# A Minibinder on a Gliding Motility C-Terminal Domain

## The target and its site

The target is the gliding motility-associated C-terminal domain-containing protein from a Saprospiraceae bacterium; the sequence shown may be one domain of it.

Target sequence: MTTSKPFLPHYLFLIIACTAPFLSCKKDGNSNVLNGCCDTPAINATVGLGHVYVPNVFTPNGDGINDRLVVNGDQNIILIRSFRVSDKEGTTVFYAEDVTPNDPTNAWDGTVNAKYKNGVYSIVMVVEAFDNATATLQGKVCNYRCLDSGEEEPISGAGCQFPAQVLNGVYDPSLPSVESSGCFE

The binder is a 64-residue minibinder that meets the target through helix 1, the loop just after it, and helix 3.

Starting binder sequence: QTFADDARPVMQFLRKPIDSKEKKDKARKMYNDLAKKYGESVKKNPEHLMLYELTKEKYKEKVL

The target site mixes strands and loops. I77, I78, L79, P101 and F130 offer greasy surface, with L49 off to one side. Q75, N76, T100 and N132 are polar, D98, E128 and D131 are acidic, and R81 is basic. Everything here, shapes and binding outcomes alike, is calculated; nothing has been measured at the bench. Each mutant is built on the current lead, meaning the best design so far, and is compared with it.

## The loop after helix 1, and helix 3

The first mutant carries K16→W and L51→Y. In the starting design, K16 sits in the loop and forms a salt bridge with the target's D98, while L51, on helix 3, packs against Q75, N76 and F130. Computed binding goes down sharply, and the starting design remains the current lead. The model no longer settles on a trustworthy placement, so there are no new contacts to read. One plausible factor is that tryptophan has no charge to offer D98, though L51→Y may share the blame.

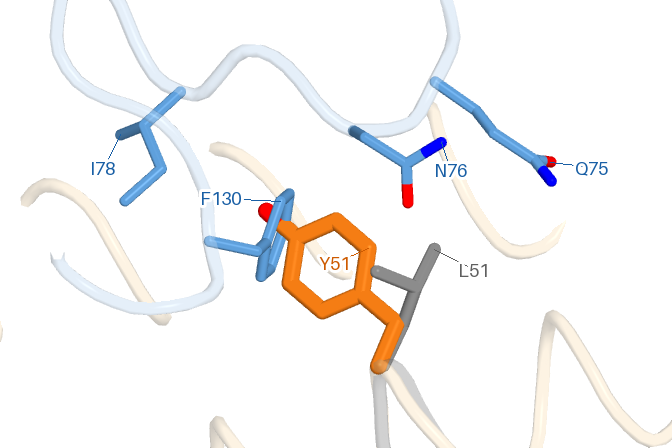
Binder swap L51→Y near target residues Q75, N76, I78 and F130, with the old side chain in gray, the new one in orange and the target in blue. Dashes in these pictures mark polar contacts in a single prediction; the text goes by what most predictions agree on, which may be fewer bonds.

The next mutant pairs Q1→R with L54→N. Q1 has no steady partner on the target; L54, on helix 3, packs on F130 and D131. The pair is disfavored by the calculation, and neither swap is kept. R1 finds no steady partner either, while N54 makes only faint contact with F130 and D131. Asparagine is smaller and more polar than leucine, which probably gives F130 less to pack against.

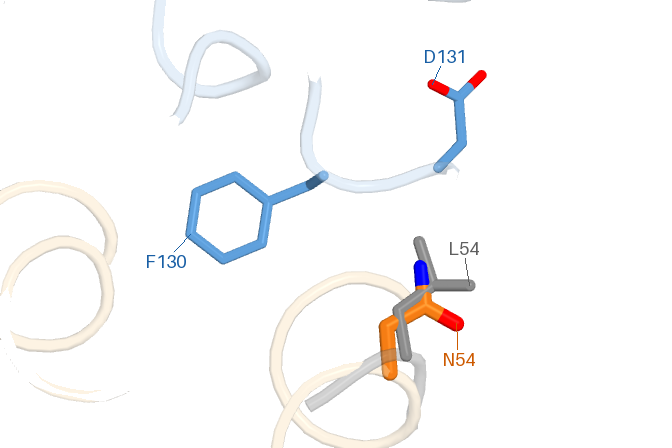
Binder swap L54→N beside target residues F130 and D131.

## The start of helix 1 and the loop at 16

Here the swaps are A4→H and K16→R. A4, near the start of helix 1, packs on Q75, and K16 holds its salt bridge with D98. The modelled interface improves, and both swaps carry forward into a new current lead. H4 keeps the packing on Q75 and adds a hydrogen bond to N76. R16 packs on L79 and hydrogen-bonds to T100 and to the backbone of D98. Arginine can form more hydrogen bonds than lysine, a likely advantage here, but the two swaps are not separated. Some contacts are lost, including those of R8 with I78 and P101.

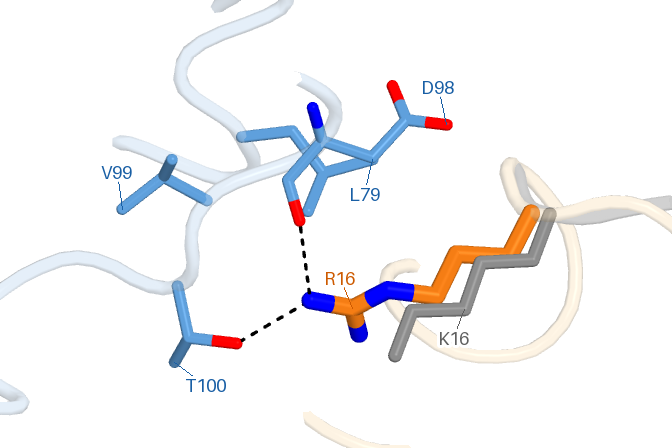
Binder swap K16→R near target residues L79, D98, V99 and T100.

The following mutant combines H4→A, R15→H, R16→K and S20→T. H4 and R16 have the contacts just described. R15, late in helix 1, packs on I78, forms a salt bridge with E128, and hydrogen-bonds to N132 and to the backbone of A129 and F130; its own backbone bonds to R81. S20 has no steady partner. The combination is predicted to be very harmful, and the current lead stands. A4 keeps only Q75, H15 keeps only I78, K16 merely grazes D98, and T20 touches nothing steadily. The loss of polar contacts at several positions at once probably contributes, but no single swap can be blamed.

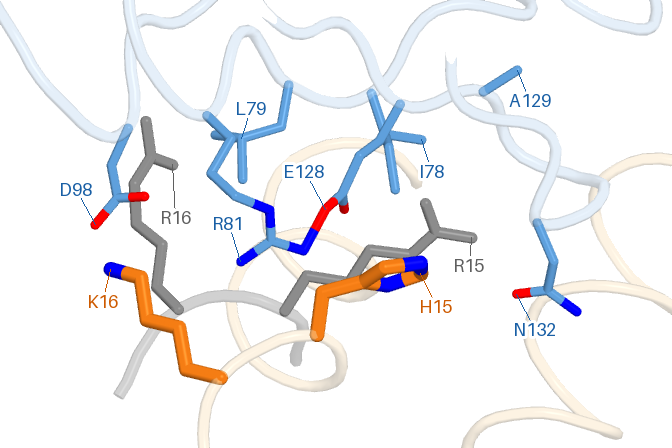
Binder swaps R15→H and R16→K among target residues I78, L79, R81, D98, E128, A129 and N132.

## The middle of helix 1

A7→G and R15→H come together next. A7 packs on F130, and R15 has the broad set of contacts given above. Computed binding falls a long way, so the current lead is unchanged. The calculation gives no dependable pose. Glycine lacks the side chain that A7 places against F130, which may matter, but R15→H changes at the same time.

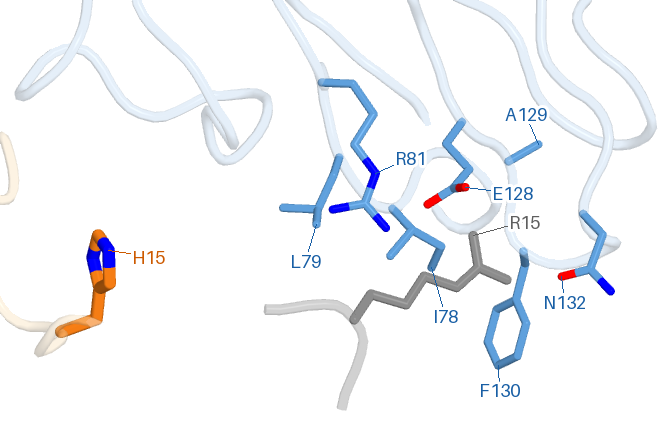
Binder swap R15→H near target residues I78, L79, R81, E128, A129, F130 and N132.

Another mutant has R8→Y and T55→H. R8, on helix 1, packs on Q75 in the current lead, and T55, on helix 3, only brushes F130. The calculation strongly disfavors the pair, and both swaps are dropped. With no reliable pose, the contacts cannot say which swap is at fault, or why.

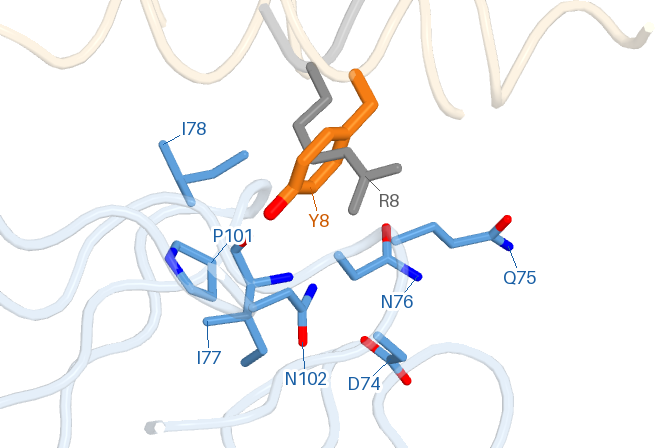
Binder swap R8→Y near target residues D74, Q75, N76, I77, I78, P101 and N102.

## Helix 1 and helix 3 together

Four swaps arrive at once: R15→H, H48→E, L54→F and K60→E. R15 still has its wide network around E128, and L54 packs on D131. H48 and K60, both on helix 3, have no steady partner. Computed binding goes up, and all four swaps enter the current lead. H15 packs on I78 and L79 and hydrogen-bonds to E128, and its backbone still bonds to R81. F54 packs on D131, with its backbone bonded to N132. E48 and E60 still touch nothing steadily. Histidine's ring can both pack and hydrogen-bond, which may let it replace arginine here, but the gain belongs to the group.

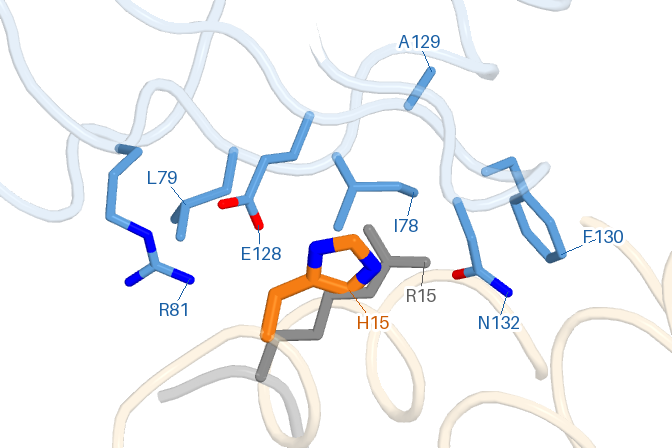
Binder swap R15→H among target residues I78, L79, R81, E128, A129, F130 and N132.

The next set is R8→I, M11→I, F54→W and K58→V. R8 packs on Q75 and hydrogen-bonds to the backbone of Q75 and I77. M11 packs on I78 and F130, F54 has the contacts just given, and K58 packs on N132. The modelled interface deteriorates badly, and the current lead holds. No pose can be trusted. Isoleucine cannot make the side-chain hydrogen bonds that R8 makes, one possible cause among four changes.

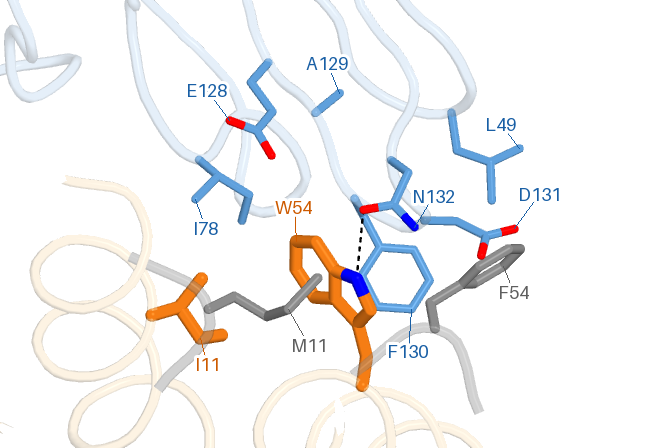
Binder swaps F54→W and M11→I near target residues L49, I78, E128, A129, F130, D131 and N132.

Now H4→A, R16→K, M50→Q and F54→L are combined. H4 packs on Q75 and F130 and hydrogen-bonds to N76. R16 packs on L79 and D98 and keeps its hydrogen bonds to T100 and the backbone of D98. M50 lies lightly on L49, and F54 is as before. The set is predicted to be very harmful, and none of it is kept. A4 retains only Q75, K16 has just a weak contact with D98, and Q50 touches L49 as lightly as M50 did. L54 packs on both F130 and D131, so lost packing at 54 is a poor explanation. The missing hydrogen bonds at 4 and 16 are a likelier one.

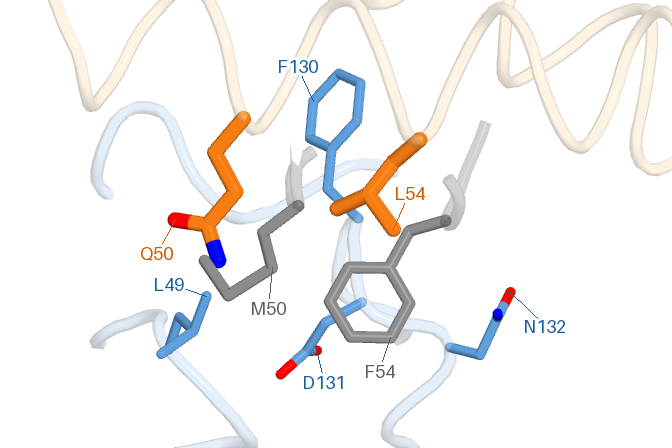
Binder swaps F54→L and M50→Q near target residues L49, F130, D131 and N132.

## Position 8 and the Q75 to I78 stretch

This mutant brings R8→Y and P9→E. R8 packs on Q75 and bonds to the backbone of Q75 and I77, while P9 has no steady partner. The pair is favored by the calculation and becomes part of the current lead. Y8 packs on Q75, I77, I78 and F130 and keeps a hydrogen bond to the backbone of I77; E9 still touches nothing steadily. An aromatic ring suits this greasy patch, a reasonable inference, although R8→Y failed earlier alongside T55→H in a different lead, and P9→E is not tested apart.

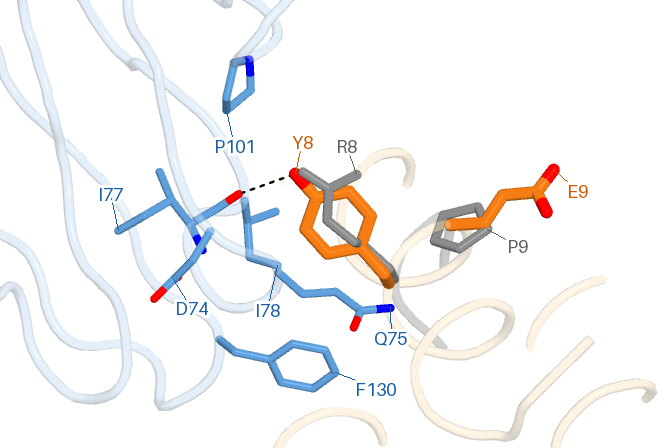
Binder swaps R8→Y and P9→E near target residues D74, Q75, I77, I78, P101 and F130.

H4→M and M11→R follow. H4 packs on Q75 and F130 and hydrogen-bonds to N76 and the backbone of Q75; M11 packs on I78 and F130. Computed binding drops steeply, and the current lead stays. The model offers no firm placement. Arginine's charge may sit poorly where M11 packs on I78 and F130, but the swap at 4 is a second suspect.

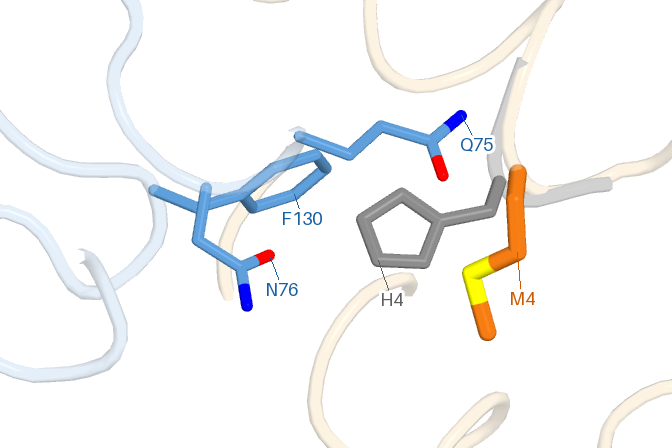
Binder swap H4→M near target residues Q75, N76 and F130.

The next mutant joins H4→A, Y8→R, H15→K and F54→M. H4 and Y8 have the contacts described above, H15 packs on I78 and L79 and bonds to E128 and R81, and F54 packs on F130 and D131. The calculation disfavors the set by a wide margin, and it is set aside. A4 scarcely reaches Q75. R8 bonds to the backbone of D74 and I77 and packs on I78 and P101. K15 packs on I78 and bonds to N132, and M54 keeps both of F54's partners. Losing the aromatic ring at 8, and with it the packing on F130, may be part of the cause.

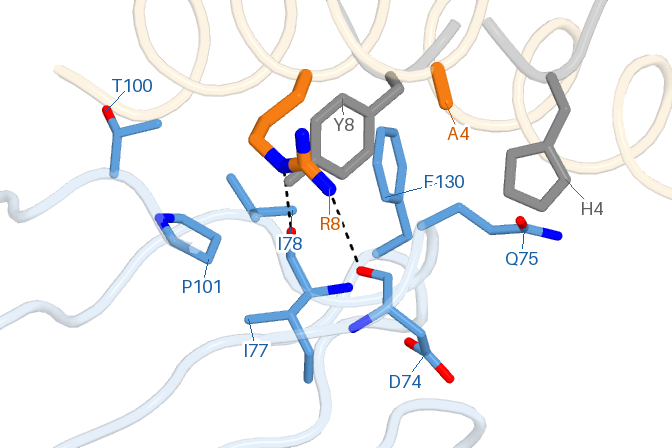
Binder swaps Y8→R and H4→A near target residues D74, Q75, I77, I78, T100, P101 and F130.

Y8→W and R16→Y are tried together. Y8 covers Q75, I77, I78 and F130, and R16 packs on L79 and bonds to T100 and the backbone of D98. The modelled interface is much worse, and neither swap is kept. No pose is dependable. Tyrosine at 16 brings no positive charge to the neighborhood of D98, which may hurt; the effect of tryptophan at 8 remains unresolved.

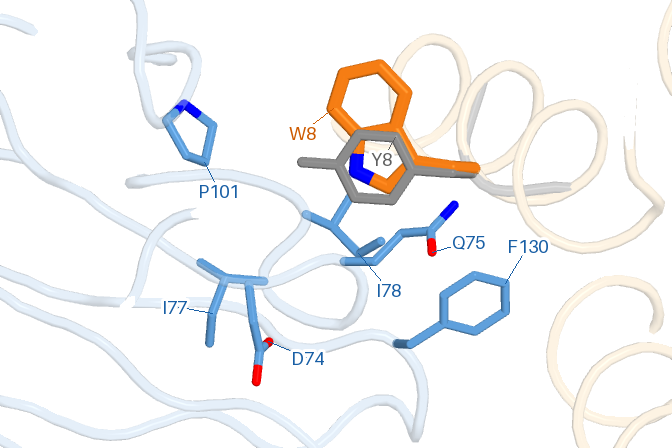
Binder swap Y8→W near target residues D74, Q75, I77, I78, P101 and F130.

## The loop at 16 once more

R16→G is paired with L51→H. R16 has the same contacts as before, and L51 packs on F130. Computed binding goes down, though less drastically than in the previous mutant, and the current lead remains. G16 only skims L79 and R81. H51 still packs on F130 and gains a hydrogen bond to N76, while H4 loses its own bond to N76. Glycine has no side chain to replace arginine's contacts, a likely part of the loss.

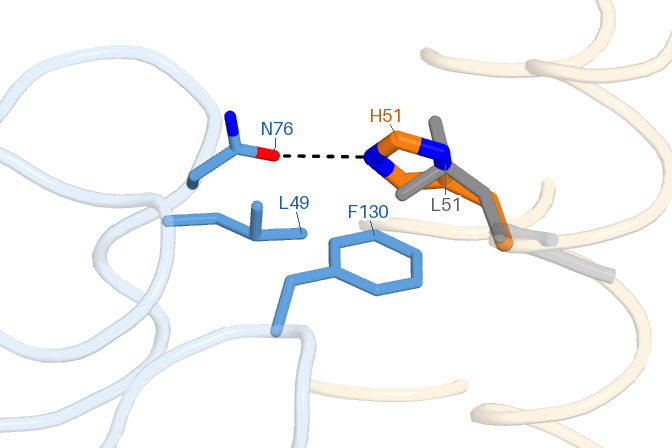
Binder swap L51→H near target residues L49, N76 and F130.

The last mutant holds Q12→D and R16→M. Q12, on helix 1, packs on I78 and hydrogen-bonds to its backbone; R16 is unchanged. The pair is predicted to be severely harmful, and the current lead stands. Again the model finds no credible pose. Methionine cannot supply arginine's charge or hydrogen bonds, while aspartate is shorter than glutamine and charged; either could matter.

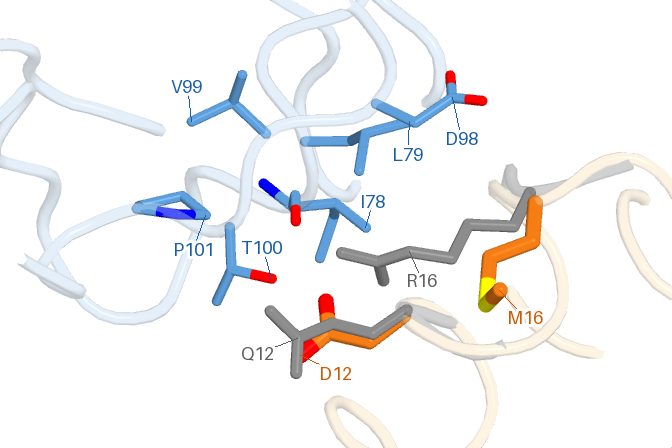
Binder swaps Q12→D and R16→M near target residues I78, L79, D98, V99, T100 and P101.

## The final design

The best design is therefore the lead formed when R8→Y and P9→E joined the earlier gains. Its computed binding is far better than the starting design's, and its modelled interface is confident.

Final binder sequence: QTFHDDAYEVMQFLHRPIDSKEKKDKARKMYNDLAKKYGESVKKNPEELMLYEFTKEKYEEKVL

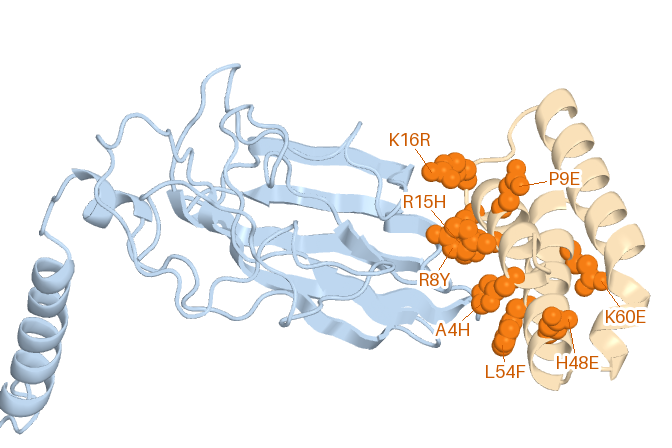
The whole final complex, with the target in pale blue, the binder in pale orange, and the side chains that differ from the start as orange spheres.

## What this target wants from a binder

The predictions favor a helix 1 that mixes packing with hydrogen bonds. Position 8 suits tyrosine in the final setting, where its ring covers I77, I78 and F130. Position 4 favors histidine, which reaches Q75, N76 and F130; mutants with alanine or methionine there all lose, always with other swaps. M11, A7 and Q12 are best left alone on present evidence, since every mutant that changes them does poorly. Position 15 depends on its company: histidine appears in both losing and improved mutants.

In the loop, position 16 favors arginine, which can meet L79, D98 and T100. Lysine, glycine, methionine and bulky aromatics at this position appear only in losing mutants, though never alone. On helix 3, positions 51 and 54 call for side chains that pack on F130, with leucine and phenylalanine the choices in the final design. Asparagine at 54 loses that packing, but leucine and methionine keep it and still sit in losing mutants, so packing there is not enough by itself.

What to avoid, as far as the predictions show, is giving up the polar contacts at 4 and 16 or the greasy ones at 8 and 11. The swaps at 9, 48 and 60 touch nothing steadily, so their share in the gains is unknown. Testing swaps singly would settle much of what these combinations leave open.